Binder edits against a Halomonas DUF4325 domain-containing protein

Target, the DUF4325 domain-containing protein from Halomonas: MTKTLKYKGSLANRNTAAQERHQIEELAYKGEQVVLDYSEVSSLSGSYADELFGVFTQRHGAQALKSTLKVKGASQAVAHAIGQAIQQRMKAHAA

Starting nanobody, numbered sequentially along the chain: QVQLQESGGGLVQAGGSLRLSCAASGSTVSTNNMGWYRQAPGKQRELLASINSVGRINYADSVKDRFTISRDNAKNTVYLQINSLKPEDTAVYYCNSIPDEFGPPGDPYWGQGTQVTVSS

Predicted starting complex, target first:
């Protein structure tokens, strides 16, 4: 089953990102997939991207991230921030 | 594997126009987040324009009244029309593709770039 969550504006608060990550982890435990609709997101801070996507990757691995999450409609800047956060945690994990 | 090939650069006088092309293989431009960047010597690579899988188009403020991004799905190609060129537009122009259809955004794929030189 797939859940779509829609967001708007500037995503910058690390505590909010951690709460979102916990919700996504709970849905993943139930075998659900999550689509994050970022089509109206204007910006995504590095700390938000790290806490949501980076920490998820470090805790559960890249395969779990890919099977659990899809990001829809992100701008190039937002997509790049997400990719950087994932890459940084994969690099740190391997080290 | 995704491969991107830019073309259409060259030498042009100030006030002139060029149409840059980015031909893709190994993926579909309509289902990816496609972007145009440029990098001048000694400067960081700068995002100019993008079009994503849901049709969202964004432009950098510095170029939004002069540059136009478009795509031709039948040719699997993304274009950047660059008008009213100024000497400060001189740079290598890069196309990229960020896969976002089947998960969170992955590592971008980049072309080799095409040189645009604007003479004063």
């Amino acid at each position: 089953m797939t859940k779509t969550l829609k967001y708007k504006g500037s995503l910058a608060n690390r505590n909010t990102a951690a709460q979102e990550r916990h919700q996504i982890e709970e849905l993943a435990y139930k075998g659900e997939q999550v689509v994050l609709d970022y089509s109206e997101v204007s910006s995504l801070s590095g700390s938000y991207a790290d806490e949501l996507f980076g920490v998820f990757t470090q805790r559960h691995g890249a395969q779990a991230l890919k099977s659990t999450l899809k990001v829809k409609g992100a701008s190039q800047a937002v997509a790049h921030a997400i990719g950087q956060a994932i890459q940084q945690r994969m690099k740190a994990h391997a080290a | 594997q995704v491969q991107l090939q830019e073309s259409g650069g060259g030498l042009v006088q100030a006030g002139g126009s060029l149409r840059l092309s980015c031909a893709a293989s190994g993926s579909t431009v309509s289902t990816n987040n496609m972007g145009w960047y440029r990098q001048a010597p000694g400067k960081q690579r700068e995002l100019l324009a993008s079009i994503n899988s849901v049709g969202r188009i964004n432009y950098a403020d510095s170029v939004k009244d002069r540059f136009t991004i478009s795509r031709d799905n039948a040719k699997n190609t993304v274009y950047l029309q660059i008008n009213s060129l100024k000497p400060e537009d001189t740079a290598v122009y890069y196309c990229n593709s960020i896969p976002d259809e089947f998960g969170p955004p992955g590592d971008p794929y980049w072309g080799q770039g095409t040189q645009v030189t604007v003479s004063s």

All structures and binding outcomes described here were computed, not measured.

Under the N33H/G35F variant, interaction with the target was predicted to be disfavoured, and the starting design remained the baseline. In CDR1, N33 had hydrogen-bonded to target Q76 and the backbone of target A74, while G35 only grazed Q76. The variant could not be placed reliably. Larger rings may have crowded target Q76, though neither edit was tested alone.

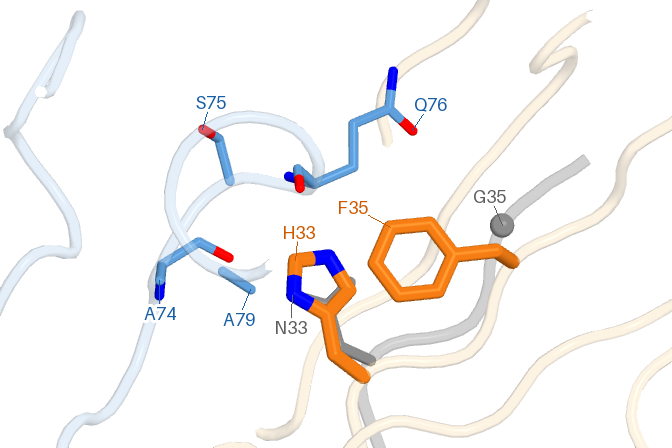
N33H/G35F near target A74, S75, Q76 and A79, with old side chains gray, new ones orange and target residues blue. Only one of the repeated predictions is pictured each time, with dashes for its possible hydrogen bonds; a bond that most other predictions lack is treated as absent in the text.

In a word, the prediction for G103K was better, by a wide margin, and it became the baseline. The CDR3 glycine had only brushed the target, whereas lysine lay against target K66. Binder E101 gained a salt bridge to target K70, and binder P104 traded target K66 for L69, although binder R56 lost a hydrogen bond. Replacing a flexible glycine may have settled the loop along the target's strand.

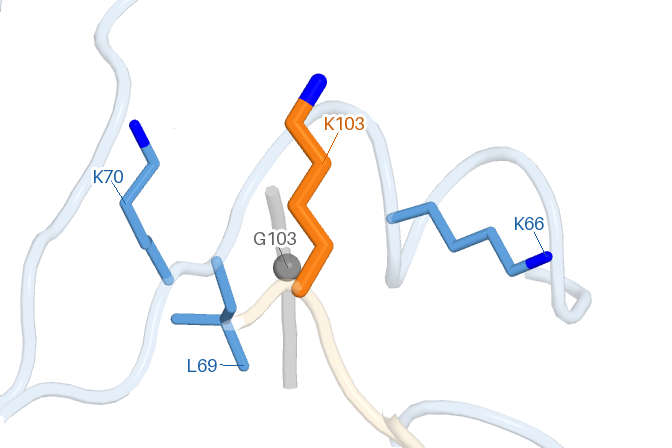
G103K beside target K66, L69 and K70.

With V29I/I98L/F102Y/K103R introduced, the computed verdict for binding was improvement, and all four edits were carried forward. In CDR3, R103 added hydrogen bonds to target Q33 and the backbone of target K66 and S67, despite the nearby positive charge of target K70. Binder L98 and Y102 kept their predecessors' contacts, I29 in CDR1 made no lasting contact, and N33 retained only its backbone bond to target Q76. Arginine's extra hydrogen-bond donors may have helped, but no variant isolated that edit.

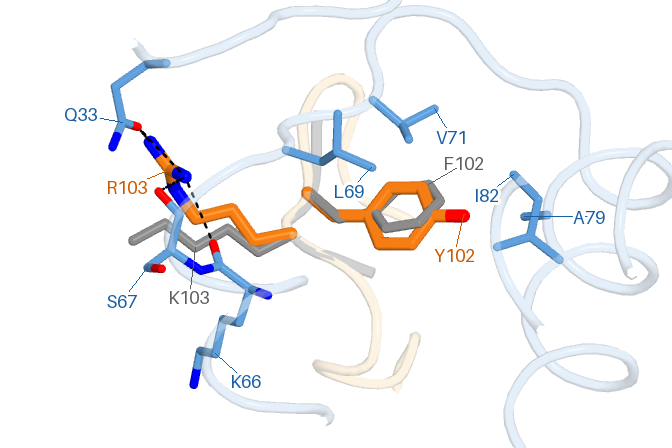
F102Y/K103R among target Q33, K66, S67, V71 and A79.

What N33E/E101I/Y102L/P104W did was sharply reduce predicted binding, so it was dropped. It removed binder E101's salt bridge, took away the Y102 ring that rested on target V71 and A79, and put a bulky tryptophan where proline had fitted against target F53, V71 and I82. No dependable binding geometry emerged, and the loss could not be divided among these CDR3 edits and the new charge in CDR1.

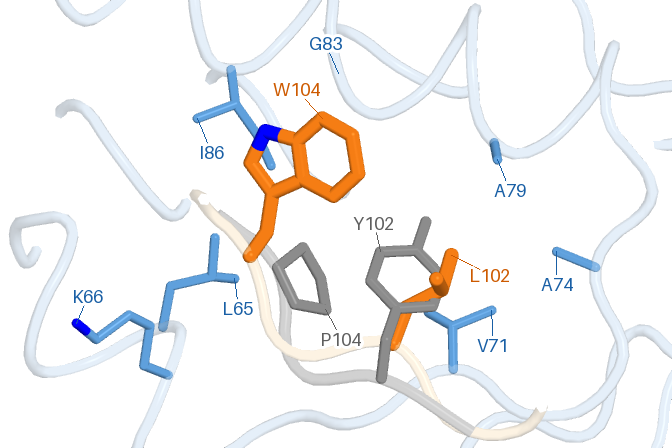
P104W/Y102L near target L65, K66, V71, A79 and I86.

Under E101L alone, the modelled interaction was strongly disfavoured, and the baseline held. Leucine still lay against target K70 and K72 but could not form the salt bridge to K70. Binder R103 also lost its hydrogen bonds to target Q33 and S67, and a new salt bridge from binder D100 to target K72 did not compensate. This suggested that the lysine-bearing strand needed a negative charge at binder position 101.

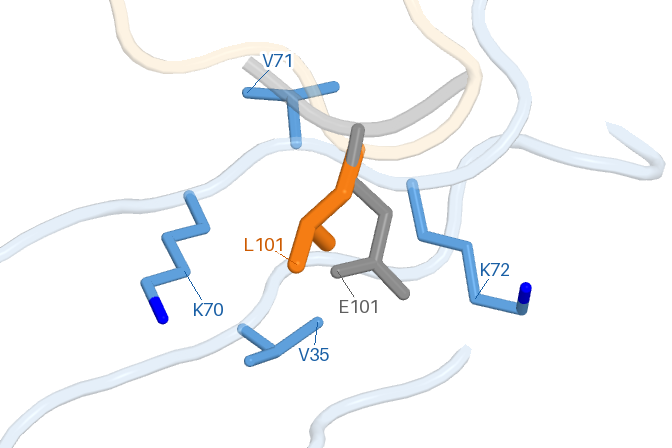
E101L facing target V35, K70, V71 and K72.

Summed up briefly, G35A/E101T/Y102G/R103G was predicted to be much worse, and it was set aside. Besides adding a methyl group near target Q76, it stripped CDR3 of the acid paired with target K70, the ring over target V71 and the arginine's hydrogen bonds. Its position on the target was uncertain. Adjacent glycines probably loosened the loop as well.

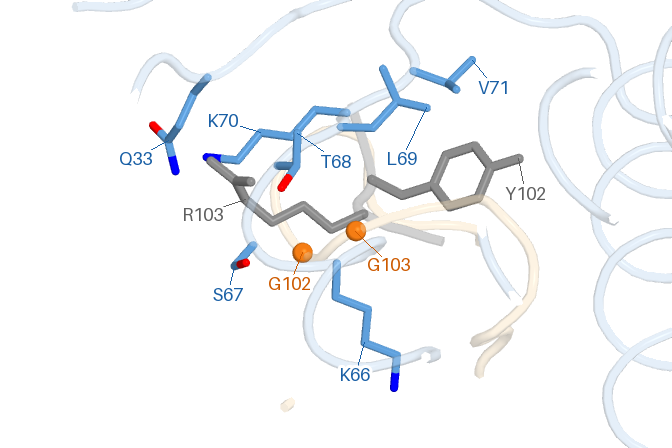
R103G/Y102G near target Q33 and K66 through V71.

When L98G/P104T was introduced, the predicted verdict was severe impairment, leaving the baseline unchanged. In CDR3, L98 had covered Q76 and A79 on a target helix, and P104 had nestled against target F53, V71 and I82. No trustworthy complex was obtained. Lost nonpolar surface and a less constrained backbone were both plausible causes.

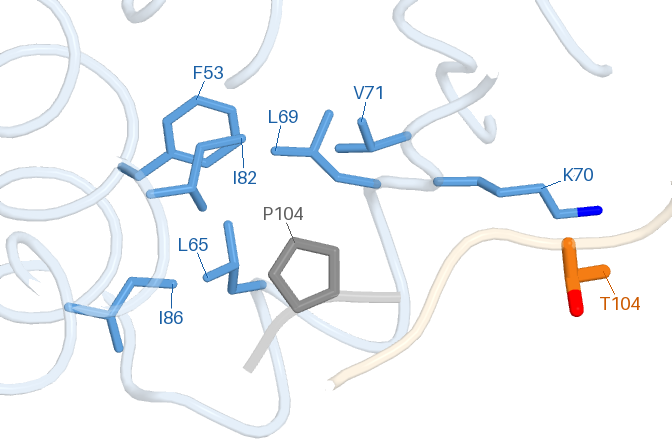
P104T laid onto the earlier design's pose, near target F53, L65, L69, V71 and I82.

What M34Q did, basically, was leave predicted binding about as it was, and the baseline kept methionine. Either residue at this CDR1 position made only glancing contact with target Q76, so the change in polarity apparently mattered little to the interface.

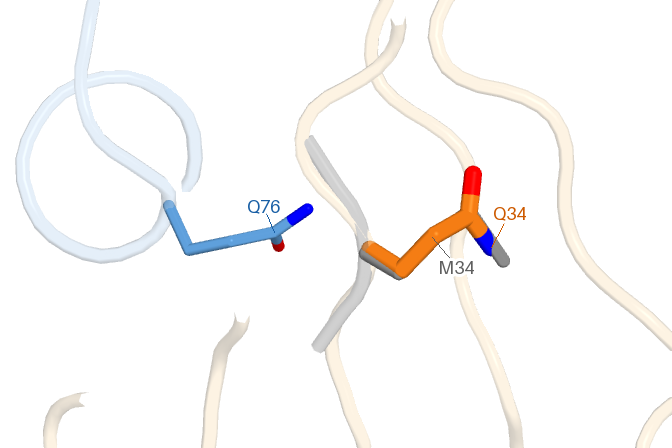
M34Q beside target Q76.

Under G35N/L98R/D100W/P105M, binding was predicted to be heavily disfavoured, and no edit was kept. A charge replaced the leucine beside target A79, and larger residues went in near target Q76, at the backbone link to target G73, and where proline had met target A62 and I86. Crowding or a buried charge could have been responsible, but without a reliable placement the cause stayed open.

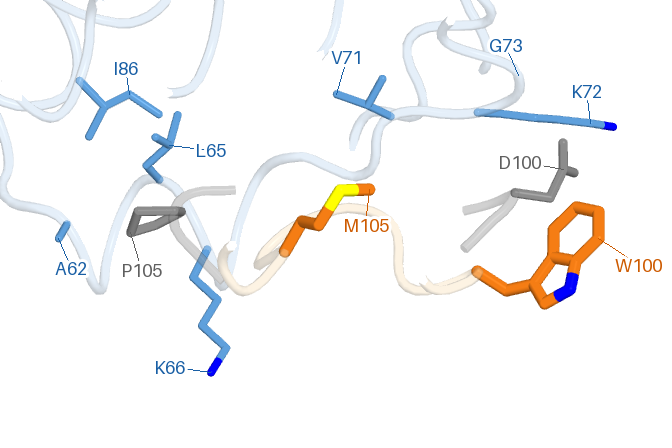
D100W/P105M laid onto the earlier design's pose, near target A62, K72, G73 and I86.

The short description of N96Y/L98W was far worse in predicted binding, so the baseline stood. In CDR3, Y96 still touched target Q76 but lacked asparagine's hydrogen bond to it, while W98 kept contact only with target A79. Binder N33 also lost its backbone bond to target Q76, and binder R103 let go of target Q33 and S67. The large rings seemed to disturb the polar fit around the target's glutamine.

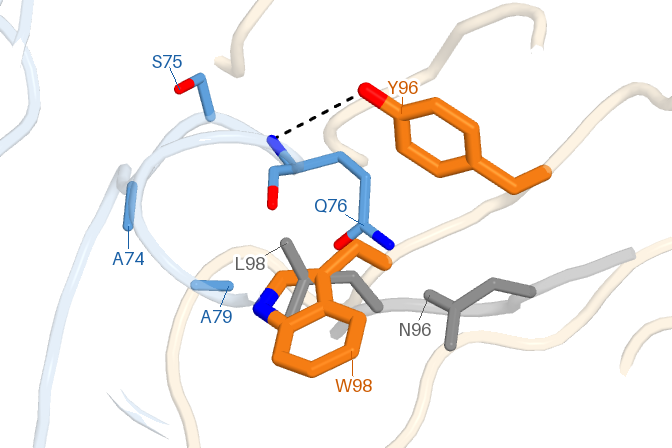
L98W/N96Y near target A74, S75, Q76 and A79.

With Y102G/R103K, the computed verdict was a large impairment, and the pair was discarded. G102 preserved the backbone hydrogen bond to target V71 but lost the ring's packing against target V71 and A79. K103 lacked arginine's contacts, and the binder shifted, separating framework Y37 and L47 from target H80 and A77. Because lysine had served well at 103 earlier, the missing ring was the likelier cause.

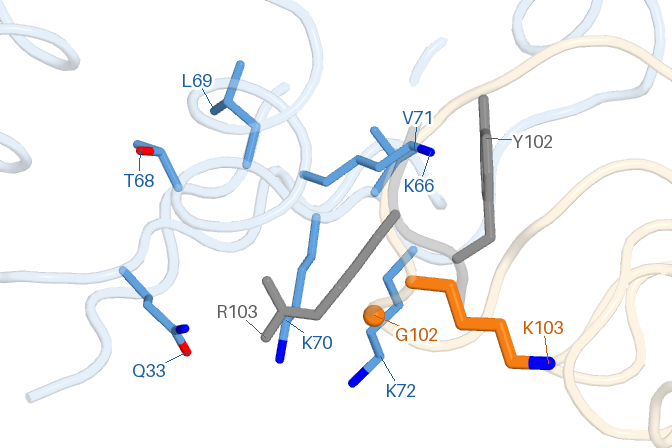
R103K/Y102G near target Q33, K66, K70 and V71.

What D100Y did was greatly reduce expected binding, and aspartate stayed. This CDR3 residue had made a backbone-to-backbone hydrogen bond with G73 in a target loop, and with tyrosine the binder found no convincing position. The contacts did not explain so large a loss, since tyrosine could in principle make the same bond.

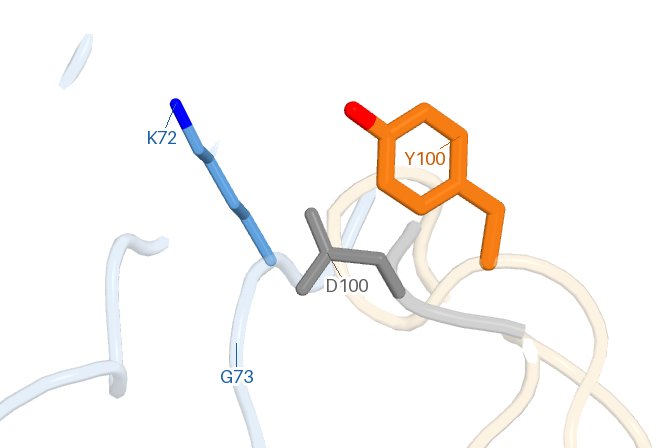
D100Y laid onto the earlier design's pose, beside target K72 and G73.

Under D100E/P105S, interaction with the target was predicted to be favoured, and this variant became the baseline. E100 kept both the negative charge and the backbone bond to target G73. S105 gave up proline's packing against target A62 and I86 and only skimmed the surface. Binder P104 gained contact with target L65 and L69, and the backbone of framework R45 bonded to target H80, although binder R103 lost its bonds to target Q33 and S67. The loop may have seated P104 better, through either edit or both.

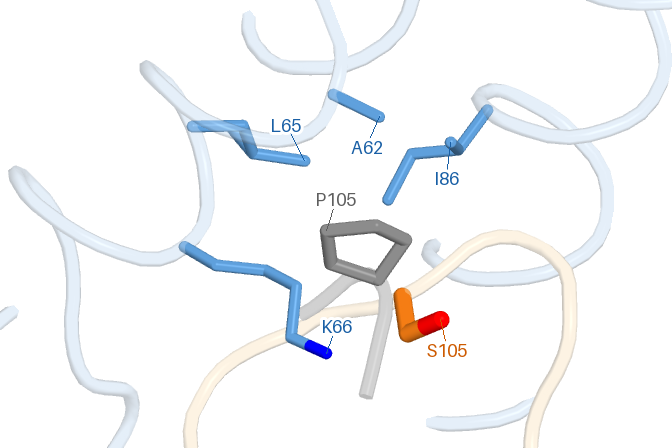
P105S near target A62, L65, K66 and I86.

Put simply, the prediction for E101L/Y102G was much worse, and it was not adopted. The edits removed the charge that paired with target K70 and the ring that covered target V71 and A79, and the complex could not be modelled with confidence. This agreed with the earlier variants carrying either edit.

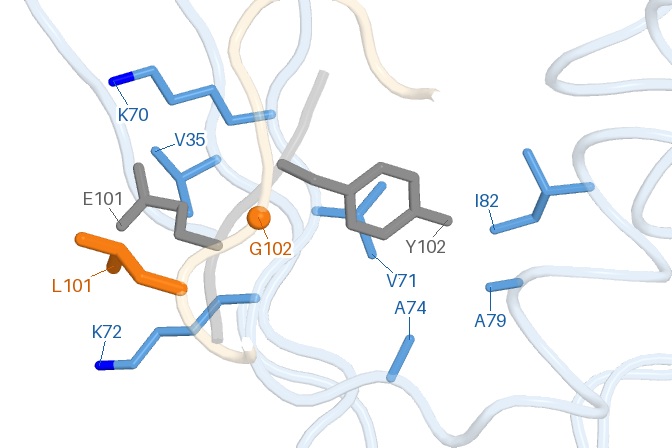
E101L/Y102G laid onto the earlier design's pose, near target K70, V71, K72 and A79.

Once E100Q/E101R/Y102W/R103E was introduced, the modelled verdict was severe impairment, and the baseline was retained. The backbone bonds to target G73 and V71 survived, and W102 covered the same residues as tyrosine. R101, however, put a positive charge against target K70, while E103 touched that lysine without restoring a salt bridge and lost the bond to target K66. Charge reversal at 101 was a likely contributor, though it was not isolated.

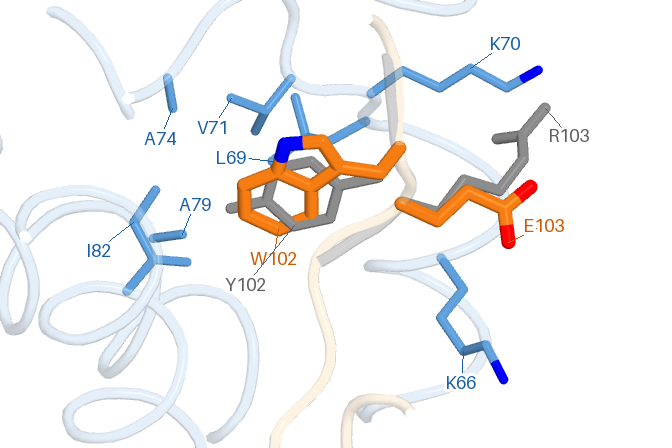
Y102W/R103E near target K66, K70, V71 and A79.

What N33D/N96F/E101I/Y102I did was reduce predicted binding steeply, so it was dropped. Phenylalanine could not replace the side-chain hydrogen bond from binder N96 to target Q76, and N33D added a charge nearby. The isoleucines removed the CDR3 salt bridge and aromatic ring. No reliable arrangement was found, so the individual effects remained unresolved.

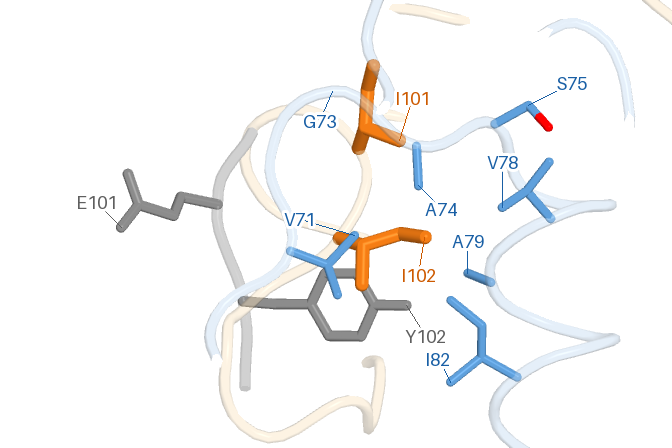
Y102I/E101I laid onto the earlier design's pose, near target V71, G73, A74, A79 and I82.

The best design overall carried V29I/I98L/D100E/F102Y/G103R/P105S. It was predicted to bind far better than the starting nanobody, with a confidently modelled interface.

Final sequence: QVQLQESGGGLVQAGGSLRLSCAASGSTISTNNMGWYRQAPGKQRELLASINSVGRINYADSVKDRFTISRDNAKNTVYLQINSLKPEDTAVYYCNSLPEEYRPSGDPYWGQGTQVTVSS

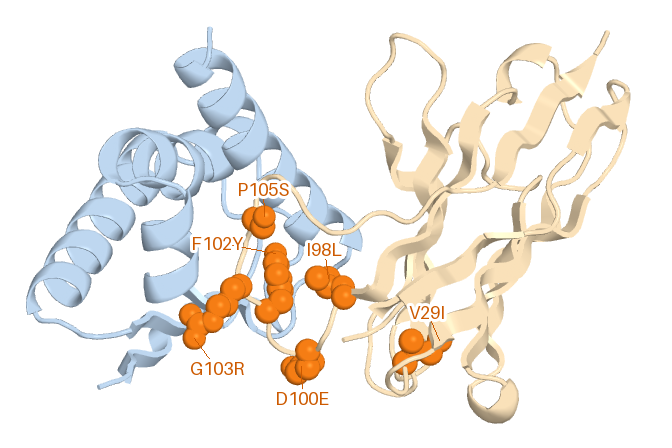
The whole final complex, with the target pale blue, the binder pale orange and side chains that differ from the start as orange spheres.

The predictions favoured a CDR3 running along the target's strand and adjoining loop, with backbone bonds from binder positions 100 and 102 to target G73 and V71. The clearest side-chain preference was glutamate at 101, paired with target K70. An acidic residue suited 100, for reasons the contacts did not reveal, and a long basic residue suited 103, near target K66. Evidence from combined edits also supported phenylalanine or tyrosine at 102, over target V71 and A79, and proline at 104, against the nonpolar patch of target F53, L65, L69 and V71. Serine was acceptable at 105.

The other anchor was target Q76, hydrogen-bonded by binder N33, Y37 and N96 and flanked by binder L47, S50 and an aliphatic residue at 98. The predictions argued against removing or reversing the charge at 101 and against tyrosine at 100. Less directly, because the edits came in groups, they also argued against losing the ring at 102, replacing the proline at 104, and placing large rings around target Q76.